# A minibinder for Tetratricopeptide from Nostoc

The target is Tetratricopeptide, from Nostoc, or possibly one domain of it.

Target sequence: MFLQGHEDWVNSVAFSPDGQRIVSGSNDKTVRLWDVNGQPIGQPFVGHEDWVRSVAFSPDSQRIVSGSDDETIRIWDATTGDCLRVISYKFCAGLNITGVTGLTSAQRIALKLMGAIDNS

Starting minibinder: SEEKKKKFAEAVADLREKMQKFLIRVLKRINGVNLESNFKPIDPDEISSAVAKIILKELMPDEFISQIKDGLTEEEKEELEKLQEEAKKLAAQ

The predicted pose of the binder on its target:
Amino acid sequence: MFLQGHEDWVNSVAFSPDGQRIVSGSNDKTVRLWDVNGQPIGQPFVGHEDWVRSVAFSPDSQRIVSGSDDETIRIWDATTGDCLRVISYKFCAGLNITGVTGLTSAQRIALKLMGAIDNS
Amino acid sequence: SEEKKKKFAEAVADLREKMQKFLIRVLKRINGVNLESNFKPIDPDEISSAVAKIILKELMPDEFISQIKDGLTEEEKEELEKLQEEAKKLAAQ
Repeated sequence: MFLQGHEDWVNSVAFSPDGQRIVSGSNDKTVRLWDVNGQPIGQPFVGHEDWVRSVAFSPDSQRIVSGSDDETIRIWDATTGDCLRVISYKFCAGLNITGVTGLTSAQRIALKLMGAIDNS
Repeated sequence: SEEKKKKFAEAVADLREKMQKFLIRVLKRINGVNLESNFKPIDPDEISSAVAKIILKELMPDEFISQIKDGLTEEEKEELEKLQEEAKKLAAQ
């Protein structure tokens, strides 16, 4: 069985706990569902901004969790494909440097690149 | 094993927190910046081991280290080296 439809390497594949569906994550930045015969179910799950490295079903088979090189986790409704939650784990996520003085320009740029918030 | 995967995710989350605290302390000393961090701790129960590996790979990137390296004391350099060695040890699992 092989999964045709991704436009780049597939990095992660998992069966649903009920054994009826397969989820995949790819360098094409999408998460996709398949039946056990390898036929696609619905449209690709779109939202990640880089390679999808890891996918898994929740134990009740109702949700999918994906992890990406865009440094986020996304939680999807496995039936609708809706993205229910985005969790950022960039190194500086949660750091707010808005209005902070004393940082060099290079330091400020680096902190923002790593997820710091700067609403100046 | 699931227990081993959970311990790995916990260790990655703990290391990330230590590195974030190191960052705040160093910027306060070098730049005089007193940052009130609202760092969101990563709940190790919310991430998979694959996601934890992604997080681990991106802790304290070289580009950022270069922005502070010349200002570190010898004690801070030793602390940074210990944090980096812990990251390498976890990555080898």

All structures and binding changes described here are computed predictions, and none has been confirmed by measurement.

## The second helix and the long loop before it

With Lys21→Arg/Ser49→Ala/Ile55→Phe in place, the first candidate is predicted to bind about as well as the starting design. Binder positions 21 and 49 make no steady contact before or after. In the second helix, Ile55 rests against target Tyr89, and the larger Phe also reaches Ile73 and Ile87. The extra contact brings no clear gain, so the start remains the working design.

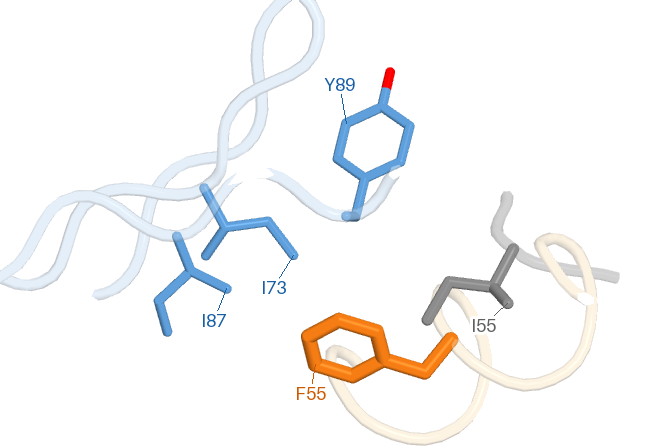
Ile55→Phe beside target Ile73, Ile87 and Tyr89, with the old side chain gray, the new one orange and target residues blue. These views use one predicted model apiece and draw its polar contacts as dashes; the discussion ignores those that don't recur across predictions.

Predicted binding by the Arg16→Glu/Asn38→Tyr/Ile47→Val candidate falls far behind the working design, and no reliable pose emerges. Originally, Arg16 in the first helix hydrogen-bonds to the backbone of target Lys90, Asn38 pairs backbones with target Gly94, and Ile47 touches target Ile73. Glu cannot donate a hydrogen bond as Arg does, but any of the changes could be responsible.

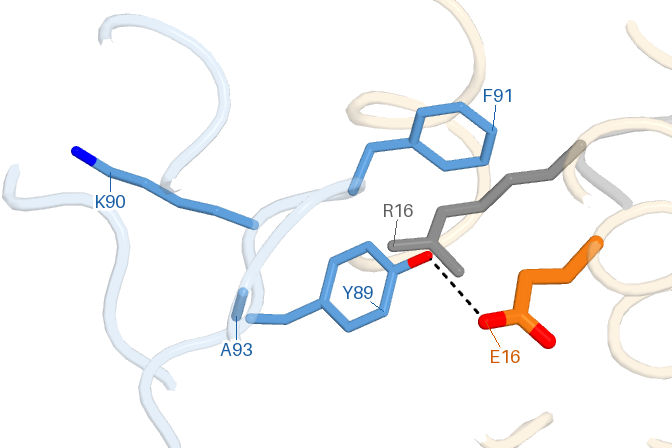
Arg16→Glu with target Tyr89, Lys90, Phe91 and Ala93.

As far as predicted binding goes, Leu23→Ala/Lys40→Arg/Glu58→Asp is neutral. Ala23 gives up Leu's packing on target Leu111, and Asp58 loses a faint touch on target Phe91. In the long loop, Lys40 only grazed the target, whereas Arg40 hydrogen-bonds to the backbones of Ser88 and Ala93. The salt bridge from binder Glu46 to target Arg85 also disappears, so gains and losses may cancel.

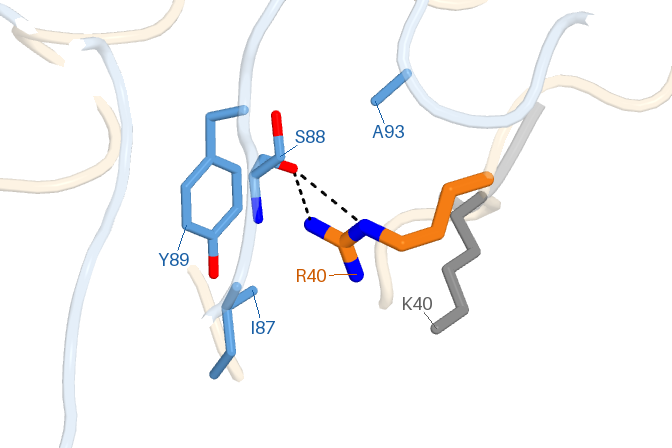
Lys40→Arg with target Ile87, Ser88, Tyr89 and Ala93.

The next candidate carries Leu27→Gln/Phe39→Tyr/Val51→Thr, and its modelled hold is far looser, with no dependable pose. The original residues lie against target Leu103, Cys92 and Leu95, and Ile73, respectively. Each replacement brings a polar group to a greasy contact, which may be costly without a hydrogen-bonding partner.

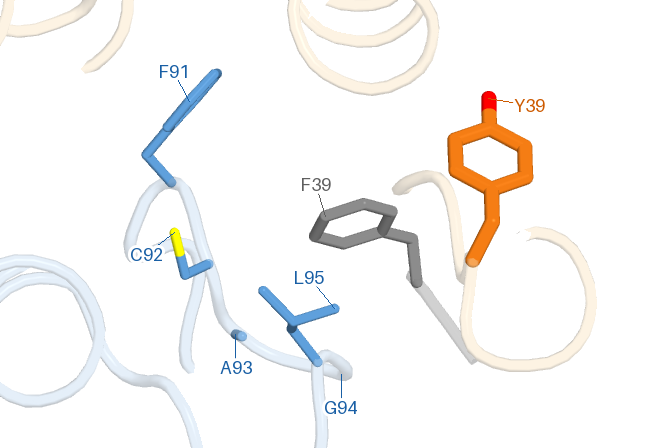
Phe39→Tyr, overlaid on the earlier pose, with target Phe91 through Leu95.

For Ile55→Leu, predicted binding is steady. Leu keeps the contact with target Tyr89 and adds Ile73. Elsewhere, binder Arg16 bonds to the backbone of target Tyr89, Leu27 reaches target Leu111, and the Pro41 backbone bonds to target Arg85. These additions do not register as an improvement, and Ile55 stays.

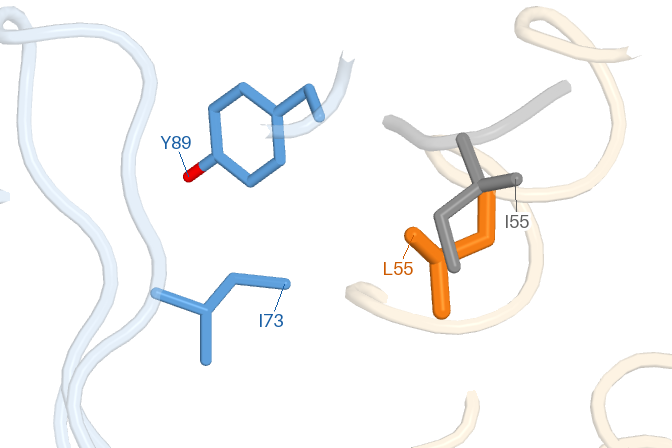
Ile55→Leu with target Ile73 and Tyr89.

With Phe39→Gln/Ser48→Thr/Leu59→Thr, the binder is expected to bind far worse and cannot be placed reliably. Ser48 only brushed target Ser54, but Phe39 covered target Cys92 and Leu95, and Leu59 met target Phe91. Making both hydrophobic residues smaller and polar is a plausible cause.

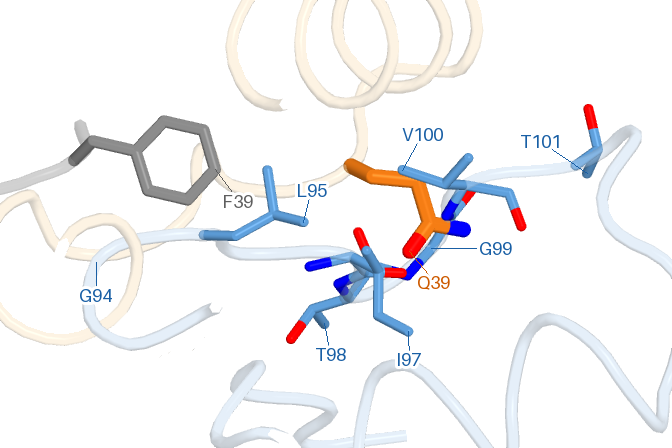
Phe39→Gln, overlaid on the earlier pose, near target Gly94, Leu95, Ile97 and Val100.

The Ile55→Trp candidate trails the working design in predicted binding. Trp still touches target Tyr89 and adds Ile87, so the contacts alone do not explain the drop. Since Leu and Phe are tolerated, the double ring may simply be too bulky here.

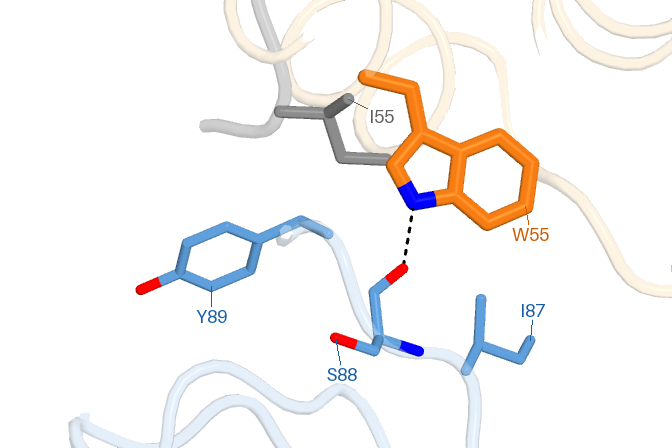
Ile55→Trp with target Ile87, Ser88 and Tyr89.

## Along the target's loop, from Tyr89 to Leu103

Leu35→Pro comes out neutral for computed binding. In the binder's long loop, Leu35 spans target Leu95 and Val100, while Pro keeps only Leu95. Binder Arg16 and Asn31 lose their hydrogen bonds to the target, but Leu27, Ile30 and Asn31 find new packing on target Leu95, Gly102 and Val100, respectively, which may compensate.

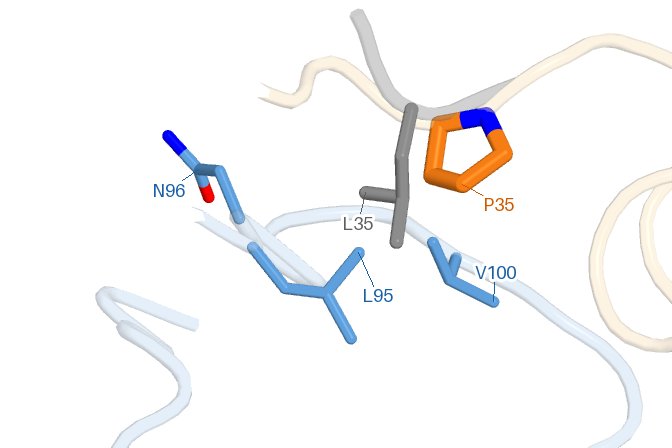
Leu35→Pro with target Leu95, Asn96 and Val100, the old binder overlaid on the new pose.

The changes Ile24→Val/Leu35→Tyr/Met60→Gln greatly loosen the predicted hold, leaving no trustworthy pose. Ile24 only skimmed target Leu95, whereas Leu35 sat on it and Met60 lay against target Phe91. Tyr may crowd its site, or Gln may be too polar for an aromatic neighbor. This candidate cannot separate the two.

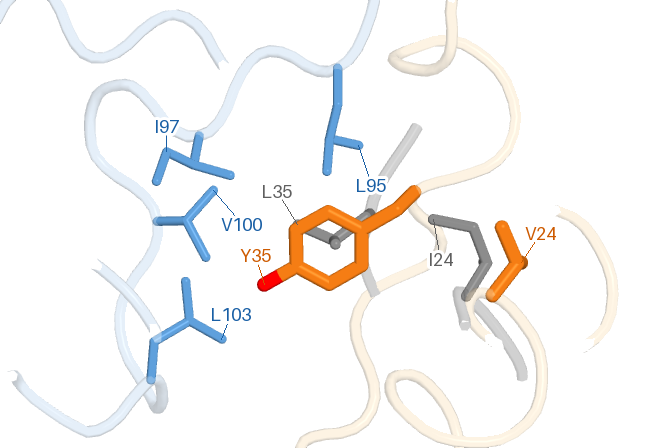
Leu35→Tyr and Ile24→Val, overlaid on the earlier pose, with target Leu95, Ile97, Val100 and Leu103.

For Phe39→Met/Ile55→Val/Met60→Leu, predicted binding is about level. Met39 preserves the packing on target Cys92 and Leu95, and Leu60 preserves that on target Phe91. The shorter Val55 only grazes target Ile73 and Tyr89. Position 39 apparently can do without a ring when its side chain stays hydrophobic.

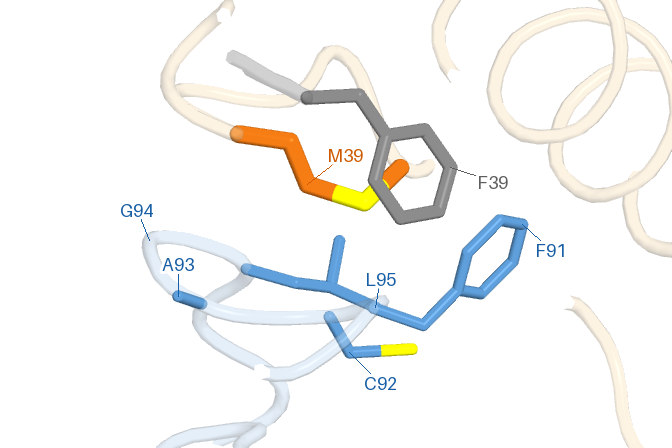
Phe39→Met with target Phe91 through Leu95.

With Arg16→Gln alone, the binder is predicted to bind worse. Arg donates a hydrogen bond to the backbone of target Lys90, while Gln only brushes Tyr89 and Phe91. Backbone carbonyls are good partners for Arg's long, positively charged side chain, and the shorter, neutral Gln seems a poor substitute. The Pro35 candidate lost that bond without penalty, though, so its value may depend on the surrounding contacts.

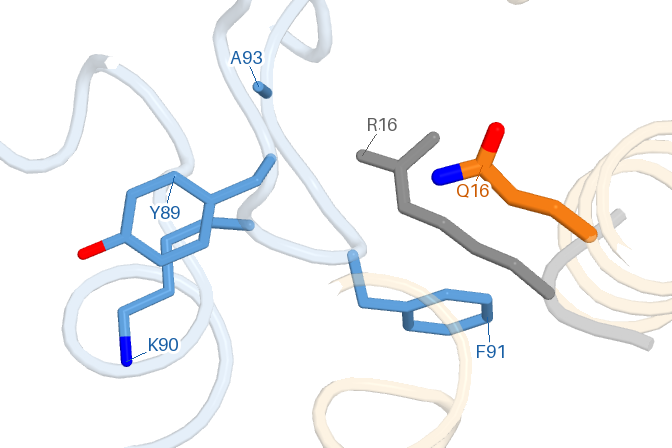
Arg16→Gln with target Tyr89, Lys90, Phe91 and Ala93.

## The target's strands and the binder's first helix

Predicted binding by the Glu17→Asp/Val51→Glu/Ile55→Leu candidate surpasses that of the working design. Position 17 makes no steady contact either way, and Leu55 repeats the contacts it made when it was neutral alone. That points to position 51 in the second helix, although no candidate isolates it. Val51 touched only target Ile73, but Glu lays its carbon stem against Val65 and Ile73 and hydrogen-bonds to target Ser54. A polar tip may suit this site if it reaches a partner, which the short Thr perhaps could not. All three changes enter the working design.

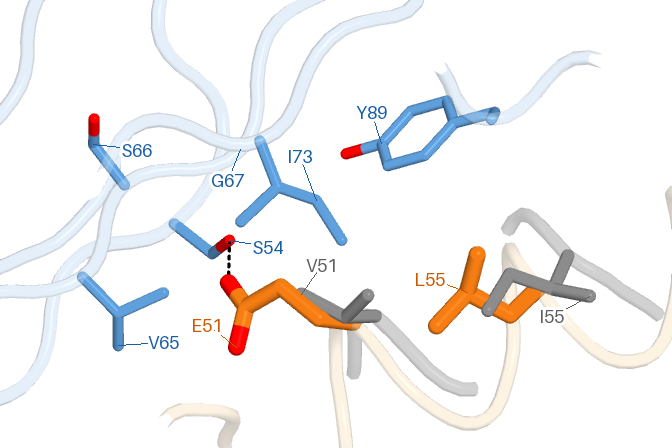
Val51→Glu and Ile55→Leu with target Ser54, Val65, Ile73 and Tyr89.

Arg16→Met/Met19→Trp/Leu27→Phe is strongly detrimental to predicted binding and yields no convincing pose. All three sit in the first helix. Met cannot make Arg16's hydrogen bonds to the backbones of target Tyr89 and Lys90. Large rings may also crowd the places where Met19 met target Phe91 and Leu27 met target Leu103 and Leu111.

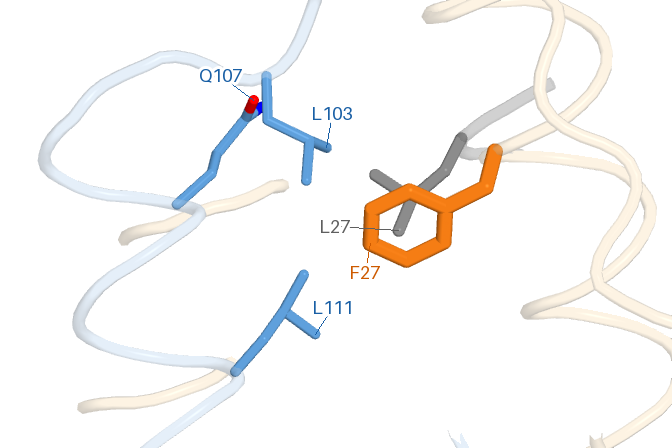
Leu27→Phe, overlaid on the earlier pose, with target Leu103, Gln107 and Leu111.

Under Asn31→Arg/Glu46→Asp/Ile47→Ser, the modelled hold is much looser, and the binder's position is again uncertain. Asn31 bonded to target Gln107 and the Gly102 backbone, Glu46 formed the salt bridge with target Arg85, and Ile47 rested on target Ile73. Arg may be too long, Asp too short or Ser too polar for the job it inherits.

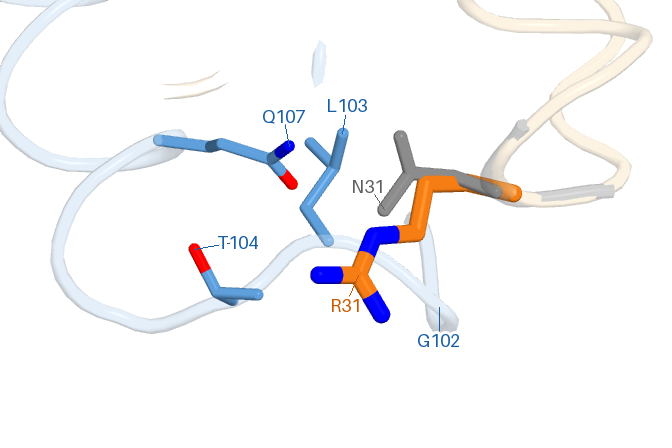
Asn31→Arg, overlaid on the earlier pose, with target Gly102, Leu103, Thr104 and Gln107.

For Ile24→Thr/Leu27→Gly/Leu59→Lys, predicted binding is far lower. Thr24 loses a faint touch on target Leu95, Gly27 abandons target Leu103 and Leu111, and Lys59 scarcely reaches target Phe91, which Leu had packed against. Binder Leu23 also comes off target Leu111. The loss of hydrophobic packing probably matters, and Gly may weaken the helix as well.

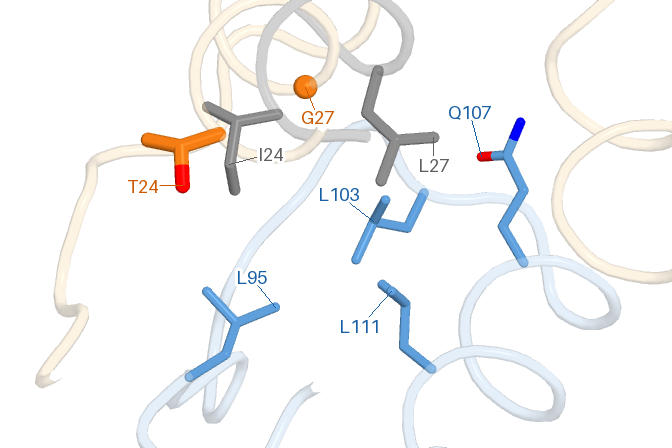
Leu27→Gly and Ile24→Thr with target Leu95, Leu103, Gln107 and Leu111.

## Around target Arg85 and the flanking contacts

With Asp43→Glu in place, the binder is predicted to bind better. In the long loop, Asp made no steady contact, and Glu only just reaches target Arg85. Elsewhere, binder Arg16 gains a bond to the backbone of target Ser88, Ser37 meets target Leu95, and the Lys40 backbone bonds to Arg85. The benefit may therefore be indirect, through a better-seated loop. Glu43 joins the working design.

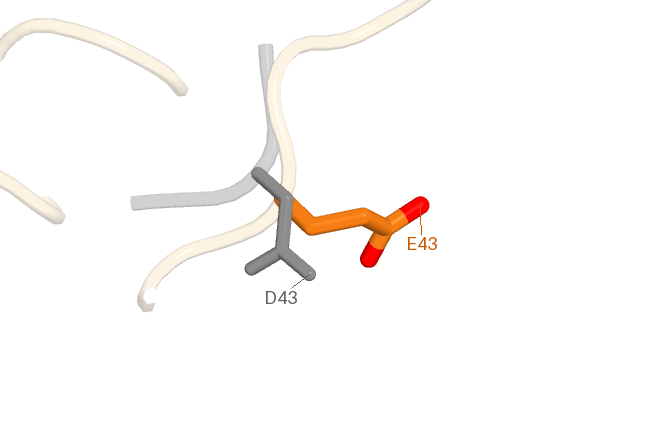
Asp43→Glu, with no target residue close enough to be drawn.

The Glu46→Ser candidate lags far behind in predicted binding. Short, uncharged Ser loses both the packing and the salt bridge with target Arg85, and the binder's Lys40 backbone lets go of that residue too. Glu46 thus appears to anchor the loop. The Arg40 candidate did manage without this bridge, perhaps because it gained other bonds.

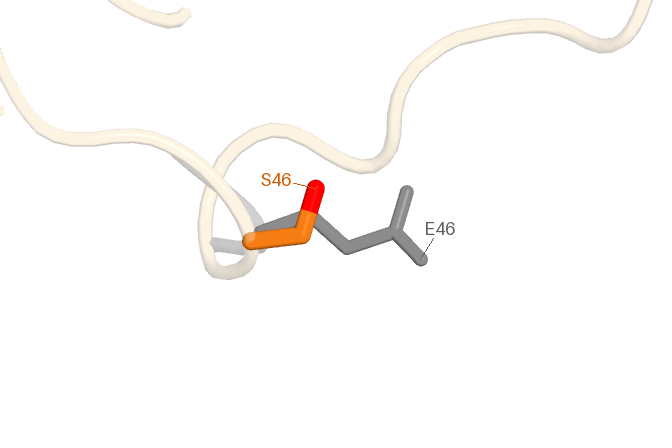
Glu46→Ser, the old binder overlaid on the new pose, with no target residue close enough to be drawn.

Gln20→Ile/Pro41→Leu/Gln67→Phe does great harm to predicted binding, and the pose shifts. Ile20 packs on target Phe91 and Cys92 but cannot make Gln's hydrogen bond to the Phe91 backbone. Leu41 loses Pro's backbone bond to target Arg85. In the third helix, Phe67 adds target Ala110 to Gln's contact with Ala106. The added hydrophobic contact apparently cannot make up for the lost bonds and the shift.

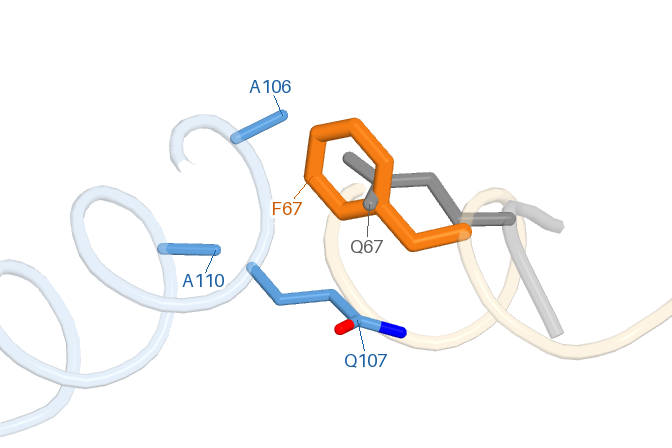
Gln67→Phe with target Ala106, Gln107 and Ala110, the old binder overlaid on the new pose.

With Phe39→Trp, the computed hold is neither tighter nor looser. Phe lies along target Cys92 through Leu95. Trp keeps the packing on Cys92 and Leu95 and hydrogen-bonds to the Ala93 backbone. There seems to be room for a larger ring, but it brings no clear gain, and Phe39 stays.

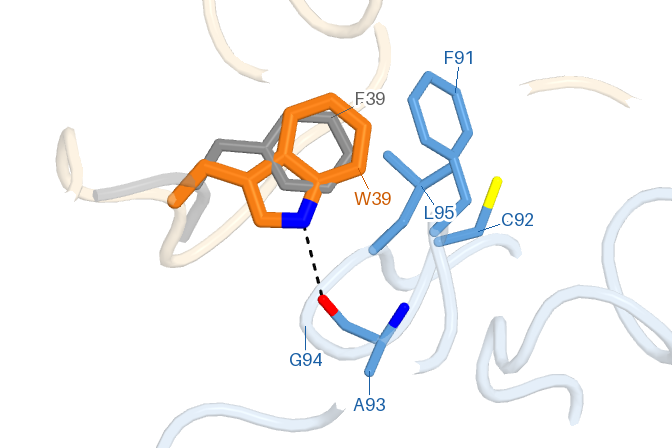
Phe39→Trp with target Phe91 through Leu95.

## The interface as a whole

The best design carries Glu17→Asp/Asp43→Glu/Val51→Glu/Ile55→Leu. It is predicted to bind far better than the start, with a confidently modelled interface.

Final sequence: SEEKKKKFAEAVADLRDKMQKFLIRVLKRINGVNLESNFKPIEPDEISSAEAKILLKELMPDEFISQIKDGLTEEEKEELEKLQEEAKKLAAQ

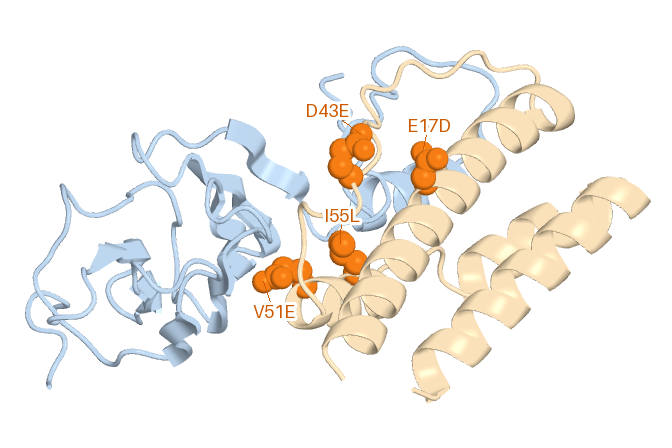
The final complex, with the target pale blue, the binder pale orange and side chains that differ from the start as orange spheres.

The predictions favor a binder that follows the target's loop with both hydrogen bonds and hydrophobic packing. Binder Arg16 bonds to the backbone from target Ser88 to Lys90, with Gln20 and Asn31 supplying bonds farther along. Binder Met19, Leu23, Leu59 and Met60 gather around target Phe91, Leu35 and Phe39 cover target Leu95, and Leu27 and Phe64 meet target Leu111. Position 39 accepts Phe, Met or Trp.

On the target's strands, the predictions favor Glu at binder positions 46 and 43 near Arg85, and probably at 51, where it reaches Ser54. Target Ile73 is covered by binder Ile47 and by position 55, which accepts hydrophobic side chains from Val to Phe.

The clearest things to avoid are giving up Arg16, replacing Glu46 with a short neutral residue, and putting Trp at 55. Replacing Leu27 or Ile47, or making positions 39, 59 or 60 more polar, also accompanies large predicted losses, though only in combination with other changes.